Scientist: The target is a DUF2383 domain-containing protein from an unclassified Microbacterium.

Target sequence: MNAQPERDPAKQLVTAKMLVAMFEAQLTEYADMSDHDRENTERGQDLTQRLPGLHQGHTHWTQRVKDLEHHITHTTSDTA

Starting nanobody, numbered sequentially: QVQLVESGGGVVQTGDSLMLSCTVSGHTSSNPIIGWFRQTPRKQREFVAAIGWRVDLSIYGNSVKGRFTVSRDNAKNMVYLRMNSLKPEDTAVYFCAVHDPSSTLVLSPEGYAYWGQGTQVTVSS

Colleague: The structures are modeled, so every effect on binding is a prediction rather than a measurement.

Scientist: What does p.Arg54Gln do in the binder's CDR2 loop?

Colleague: It gives a better predicted binder, which becomes the incumbent, the design that further mutations build on. Arg54 makes a backbone hydrogen bond to target Lys11, whereas glutamine only grazes that residue. Removing a positive charge near the lysine may outweigh the lost bond.

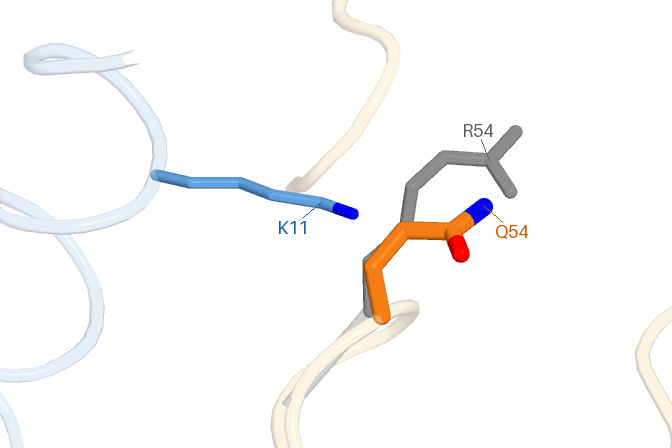
Binder p.Arg54Gln beside target Lys11, with the old side chain gray, the new one orange and the target blue. The close-ups each come from a single predicted structure, whose polar contacts are dashed; the discussion ignores those that don't recur across predictions.

Scientist: What about p.Ile33Leu, p.Ser58Tyr and p.Val106Phe, one in each CDR?

Colleague: That is a large predicted loss. In the incumbent, Ile33 rests against target Val14 and Met18, Ser58 skims Met18, and Val106 meets target Lys17 and Ala21. The variant cannot be placed reliably. The aromatic rings may crowd the interface, but no mutation can be singled out.

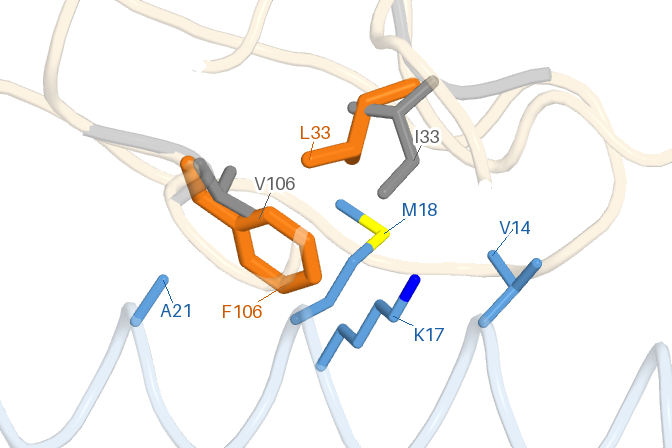
Binder p.Val106Phe and p.Ile33Leu overlaid on the earlier pose, with target Val14, Lys17, Met18 and Ala21.

Scientist: And p.Asn31Ile in CDR1, with p.Gln54Arg and p.Ser58Thr in CDR2?

Colleague: The design underperforms badly in silico. Binder position 31 loses its packing against target Val14, the restored arginine finds no lasting contact, and Thr58 brushes target Met18 as serine does. Undoing the earlier gain plausibly contributes.

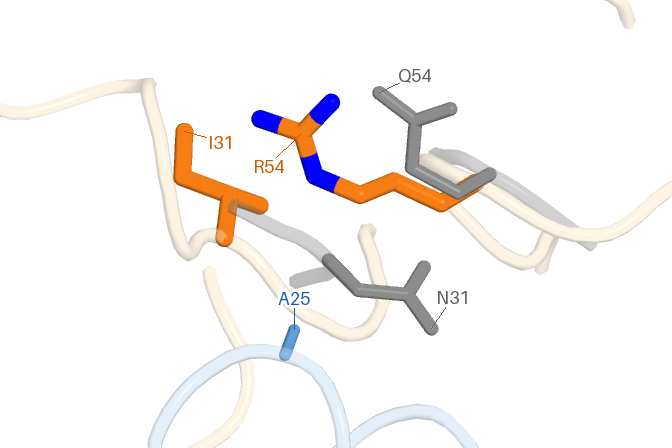
Binder p.Asn31Ile and p.Gln54Arg with target Ala25, the old binder overlaid on the new pose.

Scientist: How does p.Ser58Thr fare alone?

Colleague: Predicted binding is essentially unchanged, so the incumbent stays. A faint contact with target Met18 gives way to an equally faint one with Met22, suggesting that either small hydroxyl side chain fits here.

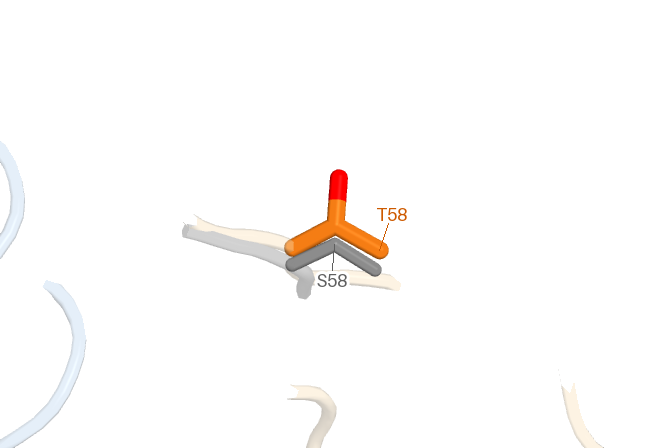
Close-up of binder p.Ser58Thr.

Scientist: Suppose we combine p.Asn31Trp and p.Ile33Met in CDR1 with p.Val55Thr in CDR2.

Colleague: That is predicted to diminish binding. Trp31 has no stable contact, Met33 keeps only target Met18, and Thr55 lightly touches target Thr15 and Met18. Each position gives up contact with target Val14, so poorer coverage of that hydrophobic side chain is a possible cause.

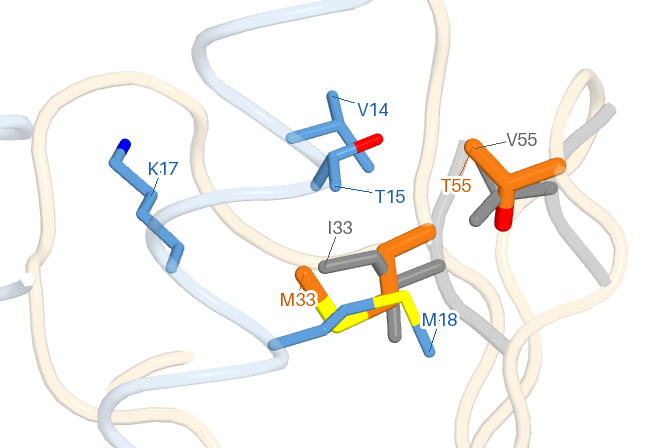
Binder p.Ile33Met and p.Val55Thr with target Val14, Thr15, Lys17 and Met18.

Scientist: What happens with p.His99Phe in CDR3?

Colleague: This design is predicted to bind far more weakly. His99 grazes target Lys17, while Phe99 lies against target Leu19 with the binder docked differently. In this background, the more hydrophobic ring seems to favor another arrangement.

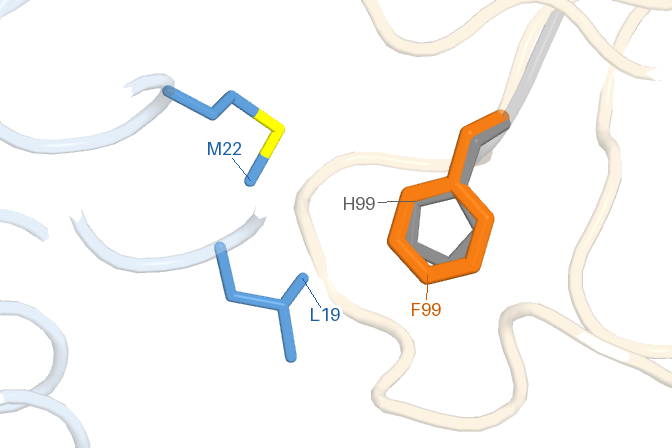
Binder p.His99Phe with target Leu19 and Met22, the old binder overlaid on the new pose.

Scientist: What about p.Asn31Ile and p.Ser58Thr together with p.Ser108Arg in CDR3?

Colleague: It outperforms in silico, and all three mutations enter the incumbent. Ile31 lacks the asparagine's contact with target Val14, but binder Val55 now packs there. Thr58 skims target Met18 and Met22, binder Leu57 loses target Leu19, and position 108 has no persistent contact before or after. These changes do not clearly explain the gain, and Arg108 is not tested alone.

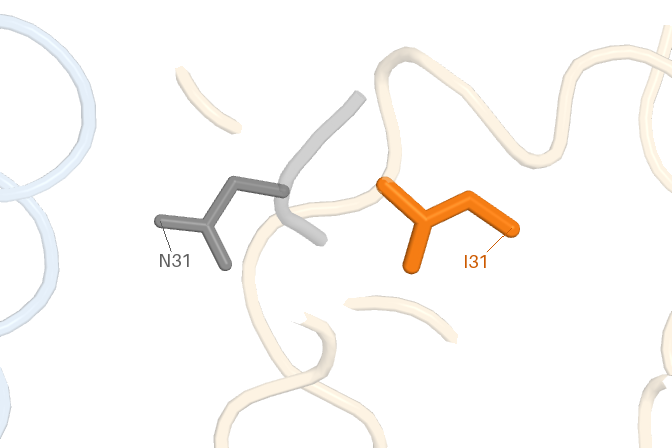
Binder p.Asn31Ile, with the old binder overlaid on the new pose.

Scientist: How do p.Ala50Tyr and p.Leu57Asn in CDR2 do with p.Ser102Asn in CDR3?

Colleague: They make a much poorer predicted binder. Leu57 normally nestles against target Thr15 and Met18, while binder Ala50 and Ser102 just reach target Met18 and Lys17, respectively. No dependable pose emerges for the variant. A polar asparagine may suit the methionine surface poorly, and tyrosine may not fit where alanine does.

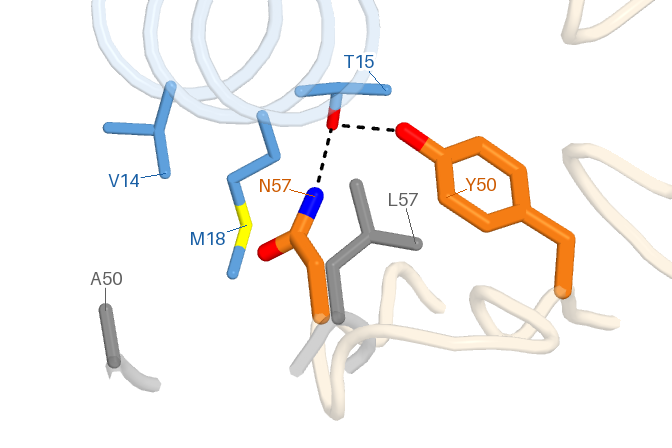
Binder p.Leu57Asn and p.Ala50Tyr with target Val14, Thr15 and Met18.

Scientist: And p.Gly52Gln, p.Leu57Tyr and p.Thr104Arg, in those same loops?

Colleague: They bring a steep predicted loss, with the docking left uncertain. Gly52 sits at the edge of target Met18, which Leu57 helps cover, and Thr104 brushes target Lys17, Val65 and Glu69. Every replacement is larger, so crowding is a reasonable guess.

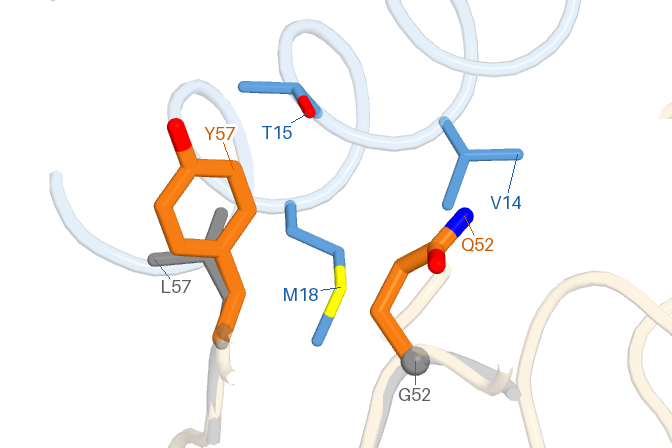
Binder p.Leu57Tyr and p.Gly52Gln overlaid on the earlier pose, with target Val14, Thr15 and Met18.

Scientist: What does p.Ile59Phe do in CDR2?

Colleague: It is predicted to diminish binding sharply. Isoleucine lies across target Met18 and Met22, whereas phenylalanine meets Met22 and Ala25. Binder Asn62 gains a hydrogen bond to target Glu29, evidently without compensating. The ring may be too bulky for the space beside the methionines.

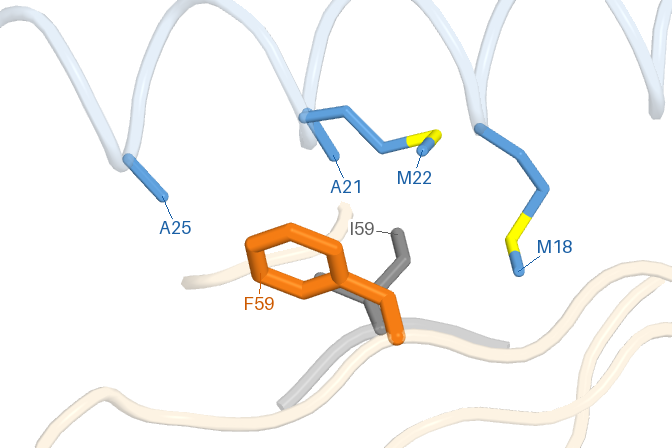
Binder p.Ile59Phe with target Met18, Ala21, Met22 and Ala25.

Scientist: How about p.Val55Thr with the CDR3 mutations p.Pro101Ala and p.Thr104Ser?

Colleague: The combination underperforms in silico. Val55 packs against target Lys11 and Val14, while the similarly shaped but polar threonine only grazes target Thr15. Ala101 retains the backbone hydrogen bond to target Lys17, and position 104 loses its faint contacts. Lost packing or a more flexible loop without proline could be responsible.

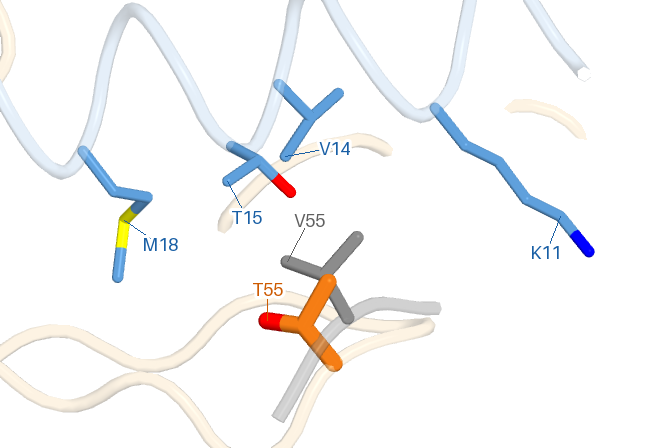
Binder p.Val55Thr with target Lys11, Val14, Thr15 and Met18.

Scientist: What comes of p.Leu107Asn in CDR3?

Colleague: The result is a far poorer predicted binder. Leu107 rests on the target helix at Ala21, Glu24 and Ala25, and with asparagine the model settles on no reliable complex. Alanine side chains offer an amide no hydrogen bonds, which probably makes leucine the better match.

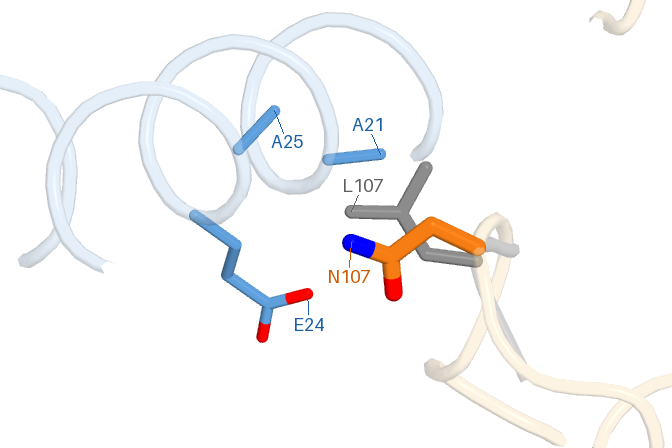
Binder p.Leu107Asn overlaid on the earlier pose, with target Ala21, Glu24 and Ala25.

Scientist: And p.Ser103Tyr, in the same loop?

Colleague: It causes a large predicted loss. Both residues make the backbone hydrogen bond to target Lys17, so the contacts leave this unexplained. The loop may need a small side chain here.

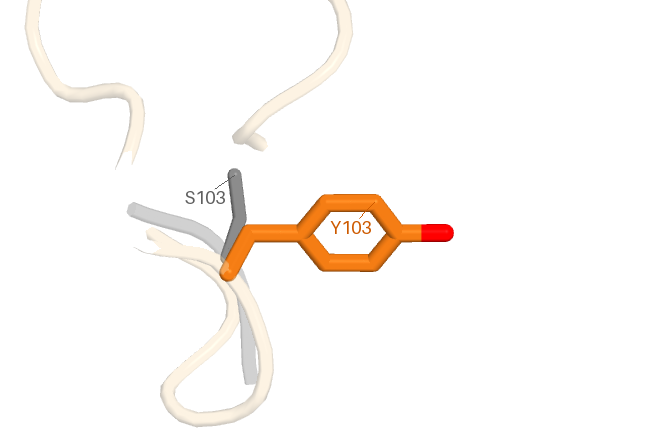
Close-up of binder p.Ser103Tyr.

Scientist: What if p.Gly52Ala and p.Thr58Lys in CDR2 accompany p.Thr104Gly in CDR3?

Colleague: That design is predicted to bind much more weakly. Ala52 presses on target Met18, which glycine hardly reaches, but the binder shifts and its Val55 no longer packs against target Val14. Lys58 skims target Val14 and Met18, and position 104 trades its light contacts for target Leu19. Even an added methyl at 52 might displace the loop, though the other mutations could too.

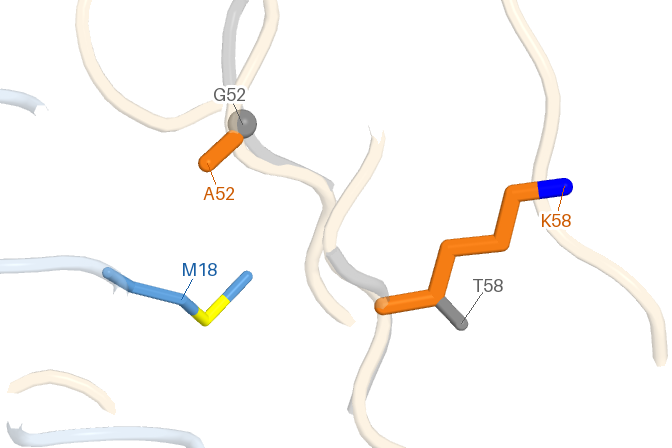
Binder p.Thr58Lys and p.Gly52Ala with target Met18, the old binder overlaid on the new pose.

Scientist: How does p.Pro32Arg in CDR1 fare with p.Pro101Asp and p.Thr104Tyr in CDR3?

Colleague: It is a poorer predicted binder. Arg32 engages target Val14 more fully than proline does, and Asp101 adds a salt bridge to target Lys17 while keeping the backbone bond. However, Tyr104 only brushes target Lys17 and Val65, and binder Val55 loses its Val14 packing. The new contacts may not repay the removal of loop-stiffening prolines.

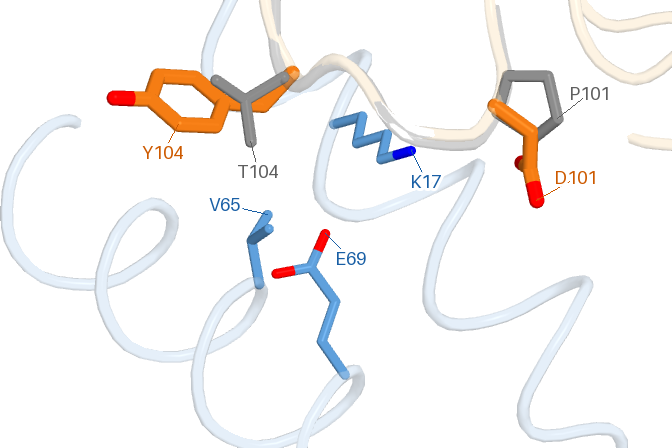
Binder p.Thr104Tyr and p.Pro101Asp with target Lys17, Val65 and Glu69.

Scientist: What about p.Leu107Arg?

Colleague: It underperforms severely in silico. Arginine could in principle pair with target Glu24, but no trustworthy pose appears. As with asparagine, the likely cost is losing leucine's nonpolar fit over target Ala21 and Ala25.

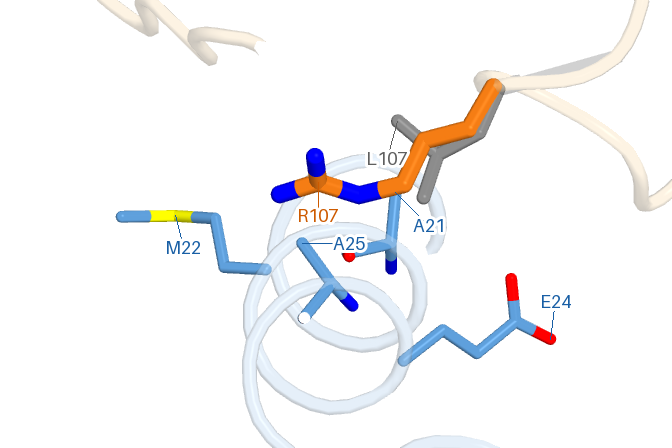
Binder p.Leu107Arg overlaid on the earlier pose, with target Ala21, Met22, Glu24 and Ala25.

Scientist: And p.Ile34Val in CDR1?

Colleague: Predicted binding stays about level, and the incumbent is retained. Neither side chain has a lasting target contact. Binder Val55 stops packing against target Val14, suggesting that this particular contact is dispensable.

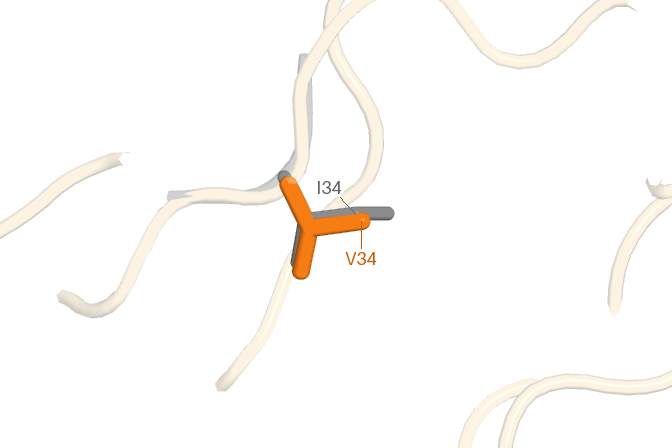
Close-up of binder p.Ile34Val.

Scientist: How does p.Ile51Phe in CDR2 do alongside p.Pro101Gly and p.Leu107Tyr in CDR3?

Colleague: That is a large predicted loss, and the binder docks differently. Phe51 skims target Met18 as isoleucine does, but the backbone hydrogen bond from binder position 101 moves from target Lys17 to Gln26. Tyr107 hydrogen-bonds to target Thr15 instead of covering Ala21, Glu24 and Ala25. A more flexible glycine and the loss of leucine's fit may unseat CDR3, though the three effects cannot be separated.

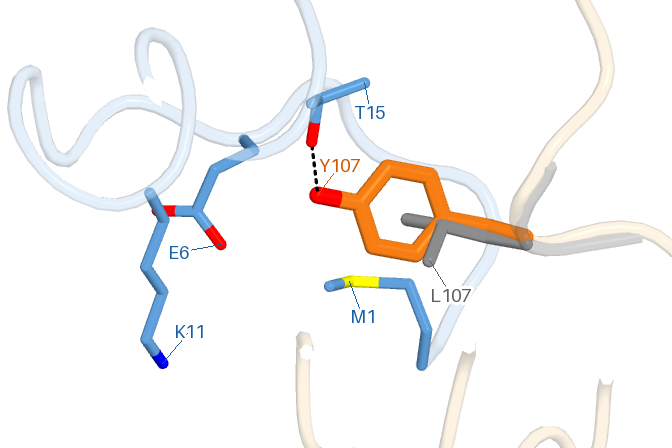
Binder p.Leu107Tyr with target Met1, Glu6, Lys11 and Thr15, the old binder overlaid on the new pose.

Scientist: What happens with p.Ile34Val, p.Ile59Val and p.His99Phe, one in each CDR?

Colleague: Together they are predicted to boost binding, and this becomes the incumbent. Val34 stays off the target, Val59 keeps target Met22 but releases Met18, and binder Val55 loses its packing with target Val14. Phe99 now lies against target Lys17, which histidine only grazes, perhaps using the lysine's hydrocarbon stretch. Since p.His99Phe alone is a large predicted loss in an earlier background, its effect apparently depends on the surrounding mutations, and none earns sole credit.

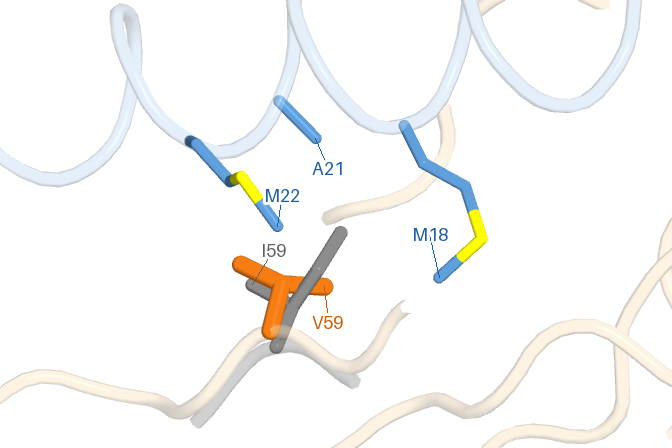
Binder p.Ile59Val with target Met18, Ala21 and Met22.

Scientist: Which design is best overall?

Colleague: That last one, a far better predicted binder than the start, with a confidently modeled interface. It carries p.Asn31Ile, p.Ile34Val, p.Arg54Gln, p.Ser58Thr, p.Ile59Val, p.His99Phe and p.Ser108Arg.

Its sequence: QVQLVESGGGVVQTGDSLMLSCTVSGHTSSIPIVGWFRQTPRKQREFVAAIGWQVDLTVYGNSVKGRFTVSRDNAKNMVYLRMNSLKPEDTAVYFCAVFDPSSTLVLRPEGYAYWGQGTQVTVSS

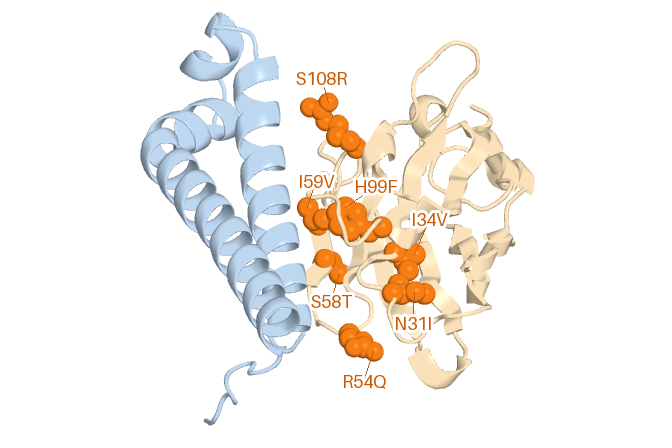
The whole final complex, with the target pale blue, the binder pale orange and side chains that differ from the start as orange spheres.

Scientist: So what does this target want from a binder?

Colleague: The predictions favor moderately sized hydrophobic side chains along its helical face. Binder Ile33 covers target Val14 and Met18, Leu57 covers target Thr15, Met18 and Met22, and Val59 meets Met22. Binder Val106 lies over target Lys17 and Ala21, and Leu107, the best-supported requirement, over target Ala21, Glu24 and Ala25.

Target Lys11 packs with binder Val55 and Gln54, where neutral glutamine is favored over arginine. Target Lys17 takes backbone hydrogen bonds from binder Pro101 and Ser103 and, in a suitable background, the ring of Phe99. In the framework, Asn62 hydrogen-bonds to the backbone of target Ala25 and Lys65 forms a salt bridge with target Glu29, though neither is tested by mutation.

The predictions argue against polar or charged residues at binder position 107 and bulky aromatics at 59 or 103. More tentatively, because the evidence comes from combined mutations, they favor keeping Gly52, the prolines at 32 and 101, and the aliphatic side chains at 33, 55, 57 and 106.